# A nanobody against fumarase D

The binder covers a mostly helical surface of fumarase D from Enterobacterales, where leucines, a tyrosine and a methionine lie among charged and polar side chains, with a loop at one edge.

Target sequence: MSKLSKQLEQNFDDACQIIGQVAIQKAARGEETTRLLLVEEIKKLAARYKILTGEEHQAMRMAIESLEDNL

Starting nanobody (VHH): EVQLVESGGGVVQPGGSLRLSCAASGFDFFQAVMEWVRQAPGKGPEWVSSIFLFGGPTLYADSVKGRFTISRDNSKNTLYLQMNSLRPEDTALYYCARGDLDTVGGSPGDFDYSSQGTLVTVSS

Predicted structure:
């Protein structure tokens, strides 16, 4: 298995964890967990990461794209 | 109401270690990006470290990489900063903060709530 293929698998697993964790926490507070609300929250985290590092977090990007574009 | 209370500051010699703690209440700690910021005498605030929710990335300023370790214990609503190999230039008021997530164009030093701080003095 190539290094790129293994990195994509890790990014996918991390994206799933990010989506799941955000959804579970919003639901625990009684908040709606629609795709748009999940994307909105994850975009805030991604923006903070980019402010702090100057780079995009690939798993957060993948999570957002998966929820917005149905790719 | 939001409260952040830090402890663990003190006077240490160069090369020493300290562990700072920050007890949080009044907000959803485990969903927050938690950060350490320091302010040296006569200088502006300097971002030190951040930890993202749920075991997400930990980030460090270049000046502290390899010497400081940020961690969190969500069951205790507590943020930690382990500081090793301390240097005189680490002398500062250290405070914990909840990172500002509502400002798209913000800077590393932006936060929506912070504590009063705990003093760390590194001197021989």
């Amino acid at each position: 298995m190539s290094k790129l293929s293994k990195q994509l698998e890790q990014n996918f697993d991390d994206a799933c964890q990010i989506i799941g964790q955000v959804a579970i926490q919003k639901a625990a507070r009684g908040e709606e967990t629609t795709r748009l609300l999940l994307v909105e929250e994850i975009k805030k985290l991604a923006a903070r990461y980019k402010i702090l590092t100057g780079e995009e977090h690939q798993a957060m990007r993948m999570a957002i794209e998966s929820l917005e574009d149905n790719l | 109401e939001v409260q952040l209370v830090e402890s663990g500051g003190g006077v240490v010699q160069p090369g020493g270690s300290l562990r700072l703690s920050c007890a949080a209440s009044g907000f959803d700690f485990f969903q927050a990006v938690m950060e350490w910021v320091r302010q040296a005498p006569g200088k502006g605030p300097e971002w030190v470290s951040s930890i993202f929710l749920f075991g997400g990335p930990t980030l460090y300023a270049d000046s502290v990489k390899g010497r400081f370790t940020i961690s969190r214990d969500n069951s205790k609503n507590t943020l930690y900063l382990q500081m090793n190999s301390l240097r005189p230039e680490d002398t500062a008021l250290y405070y914990c903060a909840r990172g500002d997530l509502d400002t798209v164009g913000g800077s590393p030093g932006d936060f929506d709530y912070s504590s009063q701080g705990t003093l760390v003095t590194v001197s021989s």

All structures and effects on binding here are a prediction model's plausible guesses, not measurements. Numbering runs sequentially along each chain, not by an antibody scheme, and residues belong to the binder unless assigned to the target. Each mutant is built on and compared with the incumbent, the best design so far.

## CDR1 and its neighbours

Mutant 1 combines Q31F in CDR1 with L53P in CDR2. Gln31 rests on target Gln25 and hydrogen-bonds to target Arg29, while Leu53 touches target Leu45. The pair may render the binder far more potent at binding than the start, by prediction, and it becomes the incumbent. Phe31 spreads over target Gln25, Lys26, Arg29 and Glu41, Pro53 keeps the leucine contact, and Phe54 shifts from target Gln25 to Leu45. Proline may steady the loop, but neither change is tested alone.

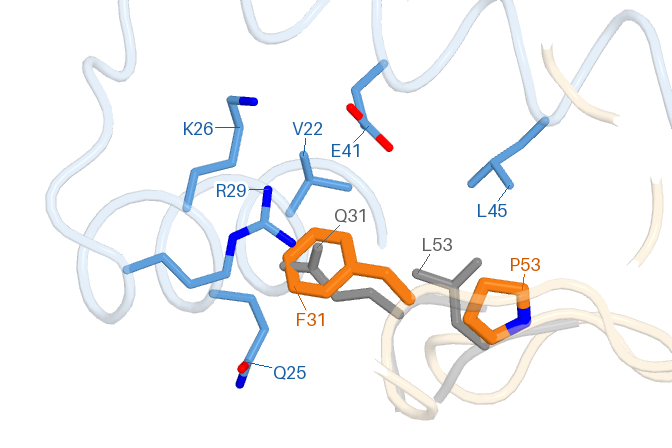
Q31F and L53P beside target Gln25, Lys26, Arg29, Glu41 and Leu45, with old side chains gray, new ones orange and target residues blue. Dashes in these pictures mark polar contacts in a single prediction; the discussion ignores those that don't recur across predictions.

Mutant 2 carries V33D and P108M. Val33 grazes target Leu45 and Arg48, while Pro108 in CDR3 lies against target Ile51 and makes a backbone hydrogen bond to target Arg48. For predicted binding, the pair is highly detrimental and is dropped. No reliable pose emerges. Burying a carboxylate beside a leucine may be costly, as may loosening CDR3.

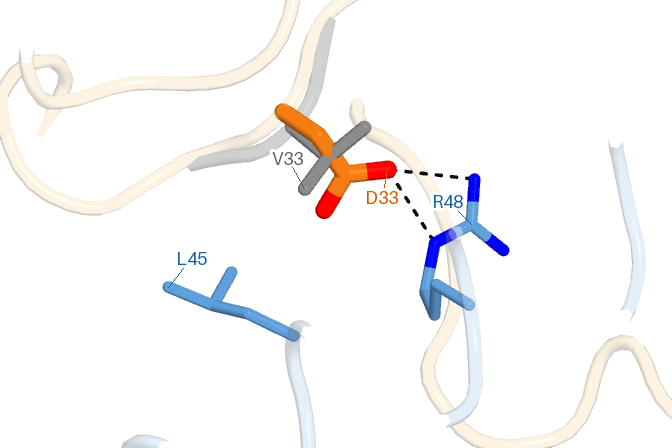
V33D beside target Leu45 and Arg48.

Mutant 3 joins F31Q, removing the ring that covers target Gln25, Lys26, Arg29 and Glu41, to V33I, enlarging the valine near target Leu45 and Arg48. With these changes, the binder ends up binding better in the model, and both are kept. Ile33 sits against both of those residues, plausibly filling a gap, while Gln31 has no lasting contact. Phe30 gains target Arg29 and Phe54 regains target Gln25, although several CDR3 contacts with target Arg48 disappear.

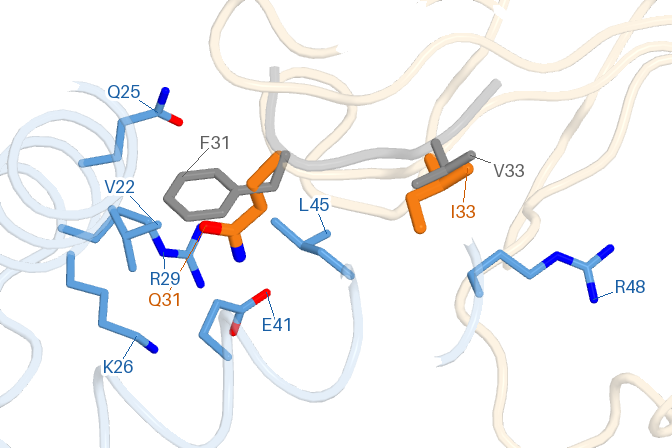
F31Q and V33I with target Gln25, Lys26, Arg29, Glu41, Leu45 and Arg48.

Mutant 4 has D28N and Q31F. Asp28 forms a salt bridge with target Arg29 but lies near the like charge of target Glu31, and Gln31 has no steady partner. Bearing these substitutions, the binder is predicted to bind much less strongly, so the incumbent stays. Asn28 hydrogen-bonds to target Arg29, Phe31 touches target Gln25 and Lys26, and Phe30 loses the arginine. The missing salt bridge or interference between adjacent rings could be responsible.

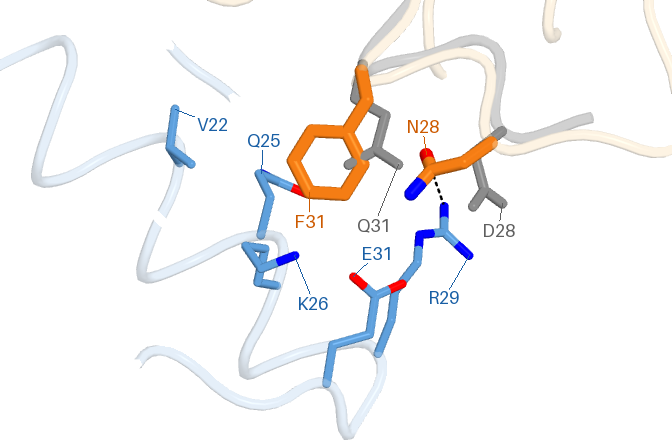
D28N and Q31F near target Gln25, Lys26, Arg29 and Glu31.

Mutant 5 pairs F30N with S50L. Phe30 leans on target Gln25 and Arg29, and Ser50, at the base of CDR2, just reaches target Leu52. The changes may render the binder far less potent in predicted binding, and neither is kept. The model cannot place it with confidence. Asparagine may be too small to replace the ring, or leucine may crowd the interface.

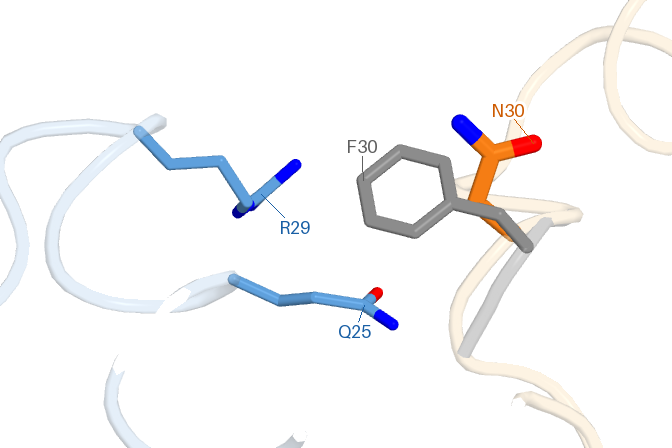
F30N with target Gln25 and Arg29, the mutant overlaid on the incumbent's pose.

## CDR2 and the central helical face

Mutant 6 introduces S50R, close to target Leu52, and F54M, replacing a ring that contacts target Gln21, Val22, Gln25 and Leu45. For computed binding, the combination is strongly detrimental and is discarded. Its placement is uncertain. Arginine would add bulk and positive charge near target Arg48, and flexible methionine may fit less well than a flat ring.

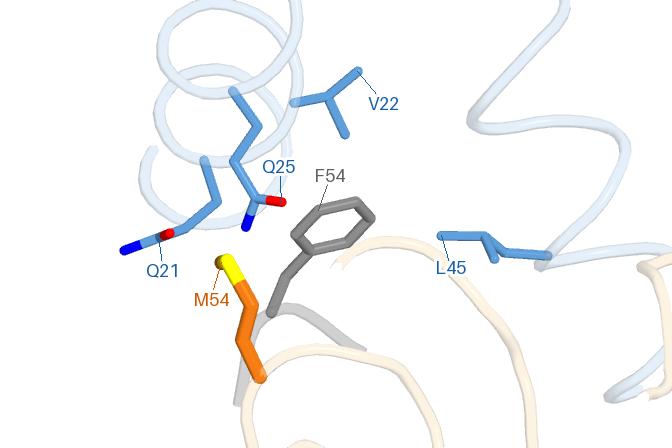
F54M with target Gln21, Val22, Gln25 and Leu45, the mutant overlaid on the incumbent's pose.

Mutant 7 replaces the same ring through F54T and adds G99E in CDR3, where Gly99 makes a backbone hydrogen bond to target Arg48. The binder ends up binding far worse in the prediction, and the incumbent stands. There is no dependable pose to inspect. Threonine probably covers less surface, and position 99 may lack room for a side chain.

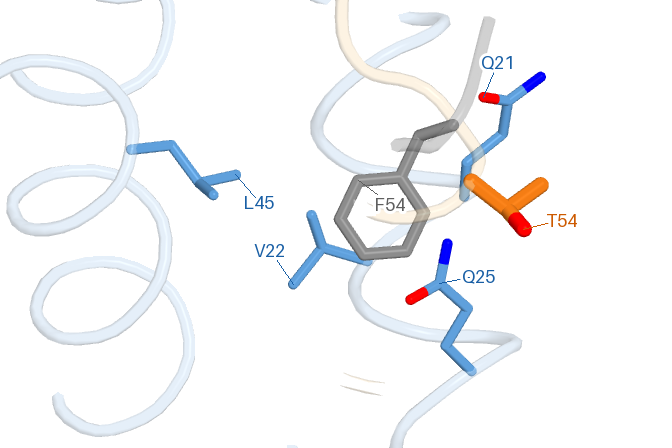
F54T beside target Gln21, Val22, Gln25 and Leu45.

Mutant 8 combines I33F and F111Q. Ile33 contacts target Leu45 and Arg48, whereas Phe111 in CDR3 has no consistent target contact. Bearing both, the binder is expected to bind much less strongly and is set aside. Phe33 keeps the same partners, Gln31 gains a hydrogen bond to target Glu31, and Leu101 meets target Arg48. These contacts do not explain the loss.

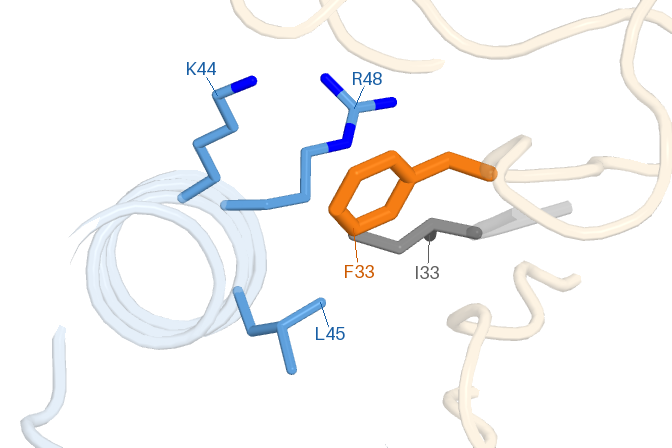
I33F beside target Lys44, Leu45 and Arg48.

Mutant 9 carries F52L and G99Y. Phe52 nestles among target Leu45, Arg48, Tyr49, Leu52 and Met60, and the Gly99 backbone bonds to that arginine. The pair may render the binder far less potent, as modelled, and is not retained. No convincing pose is found. Leucine may underfill the central patch, while tyrosine may clash where glycine fits.

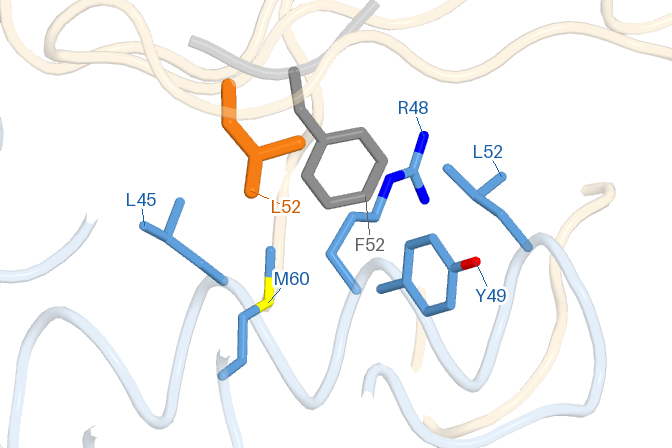
F52L among target Leu45, Arg48, Tyr49, Leu52 and Met60.

## Around target Tyr49 and Leu52

Mutant 10 has F54Q and L59Y. Phe54 spans target Gln21, Val22, Gln25 and Leu45, while Leu59, just past CDR2, covers target Tyr49, Leu52 and Thr53. For predicted binding, the changes are very detrimental, and both are dropped. The binder sits differently, with Gln54 making a backbone hydrogen bond to target Gln21 and Tyr59 touching target Tyr49 and Met60. Disturbed nonpolar packing at either site could account for this.

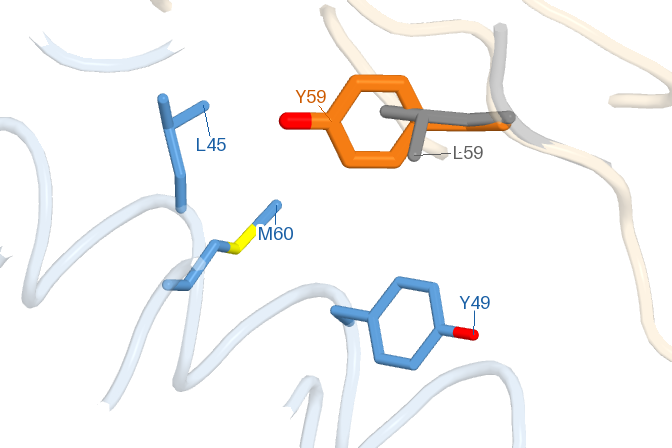
L59Y with target Leu45, Tyr49 and Met60, the incumbent overlaid on the new pose.

Mutant 11 pairs L59S, shortening the leucine on target Tyr49, Leu52 and Thr53, with F111Q, at a position without a steady target partner. The binder ends up with far worse computed binding, leaving the incumbent in place. Its pose is unresolved. Serine likely forfeits hydrophobic contact, and since both mutants containing F111Q fare badly, Phe111 may support the binder's own structure.

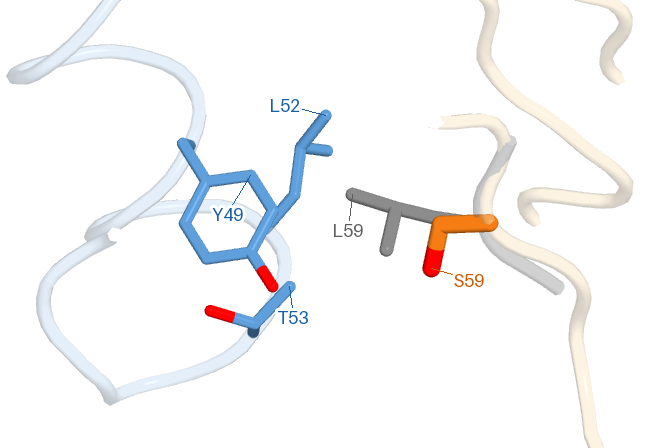
L59S beside target Tyr49, Leu52 and Thr53.

Mutant 12 introduces I33W and G105Q. Ile33 rests on target Leu45 and Arg48, while Gly105 in CDR3 makes no regular contact. Bearing these substitutions, the binder is predicted to bind far less strongly, and neither goes forward. The model settles on no clear pose. Together with the Phe33 mutant, this suggests that aromatic rings are too large here, although both mutants carry a second change.

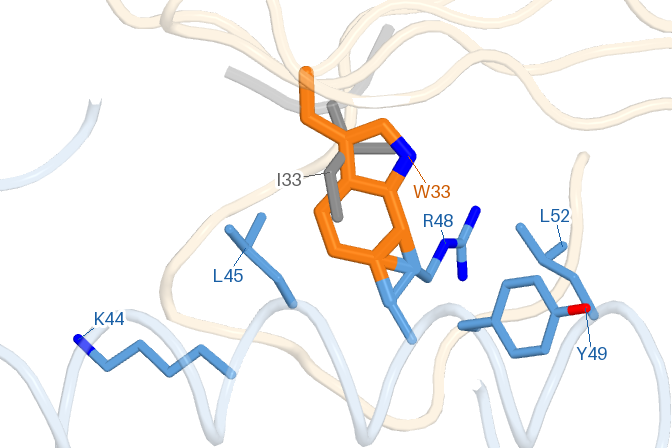
I33W among target Lys44, Leu45, Arg48, Tyr49 and Leu52.

Mutant 13 combines S50D and S107Q. Ser50 brushes target Leu52, and Ser107 in CDR3 skims target Arg48 and Ile51. The pair may render the binder less potent in predicted binding, so the incumbent remains. Asp50 forms a salt bridge with target Arg48 and presses on target Leu52, while Gln107 stays marginal. Stripping water from the carboxylate may cost more than the bridge returns.

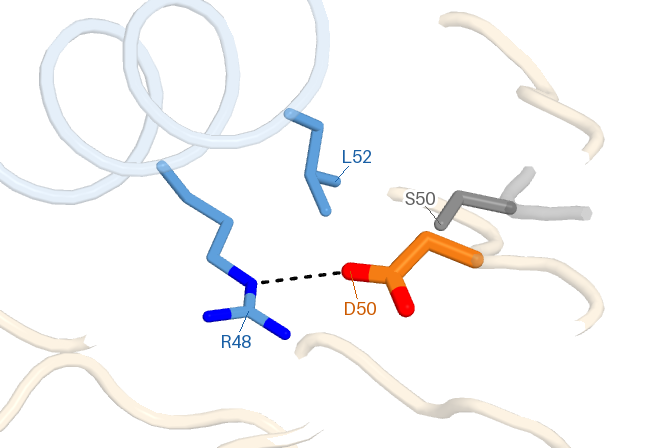
S50D beside target Arg48 and Leu52.

## The charged residues around the nonpolar patch

Mutant 14 carries D28N and I33V. Asp28 pairs with target Arg29 near target Glu31, and Ile33 contacts target Leu45 and Arg48. For modelled binding, the combination is about neutral and is not adopted. Asn28 hydrogen-bonds to target Glu31, and Val33 retains only target Arg48, which gains contact with Leu101 and backbone hydrogen bonds from Pro108 and Asp110. Gains and losses may cancel. The result also casts suspicion on Phe31 in mutant 4, which shares D28N.

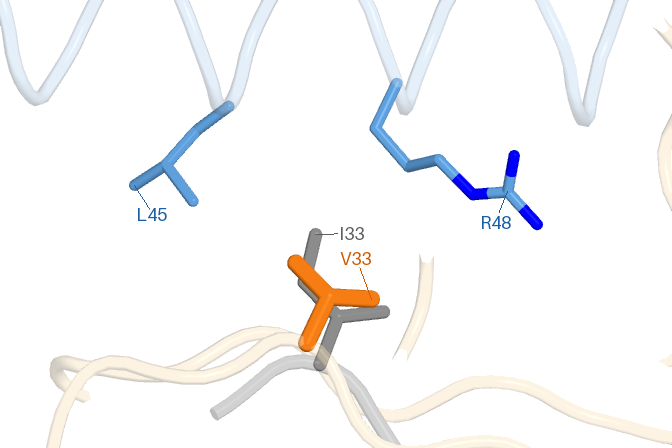
I33V beside target Leu45 and Arg48.

Mutant 15 adds hydroxyls through F30Y and F54Y. Phe30 lies on target Gln25 and Arg29, and Phe54 on target Gln21, Val22, Gln25 and Leu45. The binder ends up binding better by prediction and becomes the incumbent. Both rings keep their partners, while Tyr30 hydrogen-bonds to target Glu31 and Tyr54 touches and hydrogen-bonds to target Glu41. Tyrosine seems to add polar contacts without sacrificing packing, though each change's share is unknown.

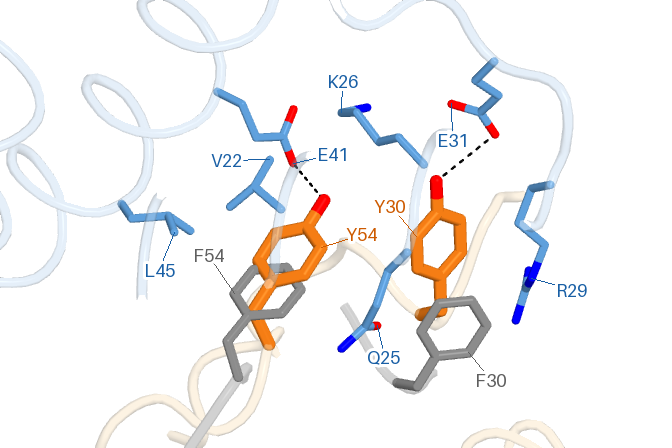
F30Y and F54Y with target Val22, Gln25, Arg29, Glu31, Glu41 and Leu45.

Mutant 16 has L59K and D110L. Leu59 covers target Tyr49, Leu52 and Thr53, and Asp110 in CDR3 lightly touches target Arg48. Bearing both, the binder is expected to bind much less strongly, and the incumbent holds. Lys59 keeps target Tyr49 and Thr53 but loses target Leu52, and Leu110 finds no stable partner. Lysine probably suits this nonpolar spot poorly, and removing an acid near the arginine may also matter.

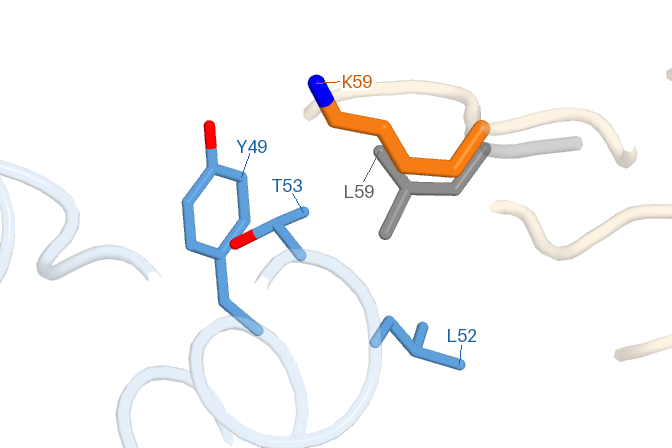
L59K beside target Tyr49, Leu52 and Thr53.

## The whole interface

Mutant 15 is the best design overall, with far better predicted binding than the start and a confidently modelled interface. It carries F30Y, V33I, L53P and F54Y.

Final sequence: EVQLVESGGGVVQPGGSLRLSCAASGFDFYQAIMEWVRQAPGKGPEWVSSIFPYGGPTLYADSVKGRFTISRDNSKNTLYLQMNSLRPEDTALYYCARGDLDTVGGSPGDFDYSSQGTLVTVSS

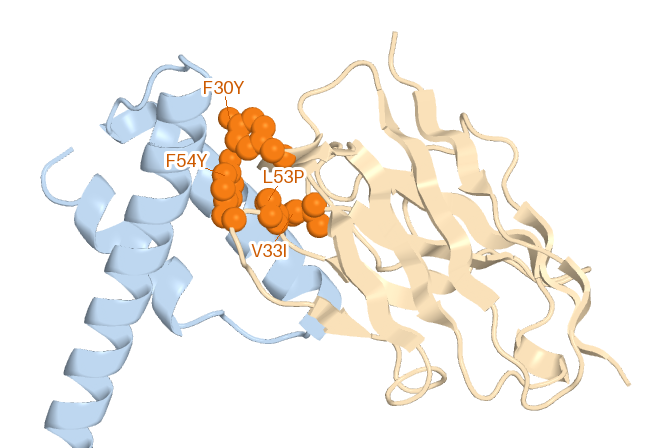
The final complex, with the target pale blue, the binder pale orange and side chains that differ from the start as orange spheres.

The predictions favor a hydrophobic centre: Phe52 among target Leu45, Arg48, Tyr49, Leu52 and Met60, flanked by Trp47, Pro53, Pro57, Leu59 and a compact aliphatic residue at 33. Target Arg48 takes a salt bridge from Glu35 and a backbone hydrogen bond from Gly99, while Pro108 covers target Ile51. At 30 and 54, the predictions favor tyrosines, whose rings lie on the helical surface and can hydrogen-bond to target Glu31 and Glu41.

Because the changes come in pairs, the cautions are inferences. The predictions disfavor losing the rings at 30, 52, 54 or 111, placing an aromatic or acidic residue at 33, adding bulk or charge at 50 or 99, and replacing Leu59 with a polar or charged side chain. At 31, glutamine appears preferable to phenylalanine, even though the ring can touch more of the target.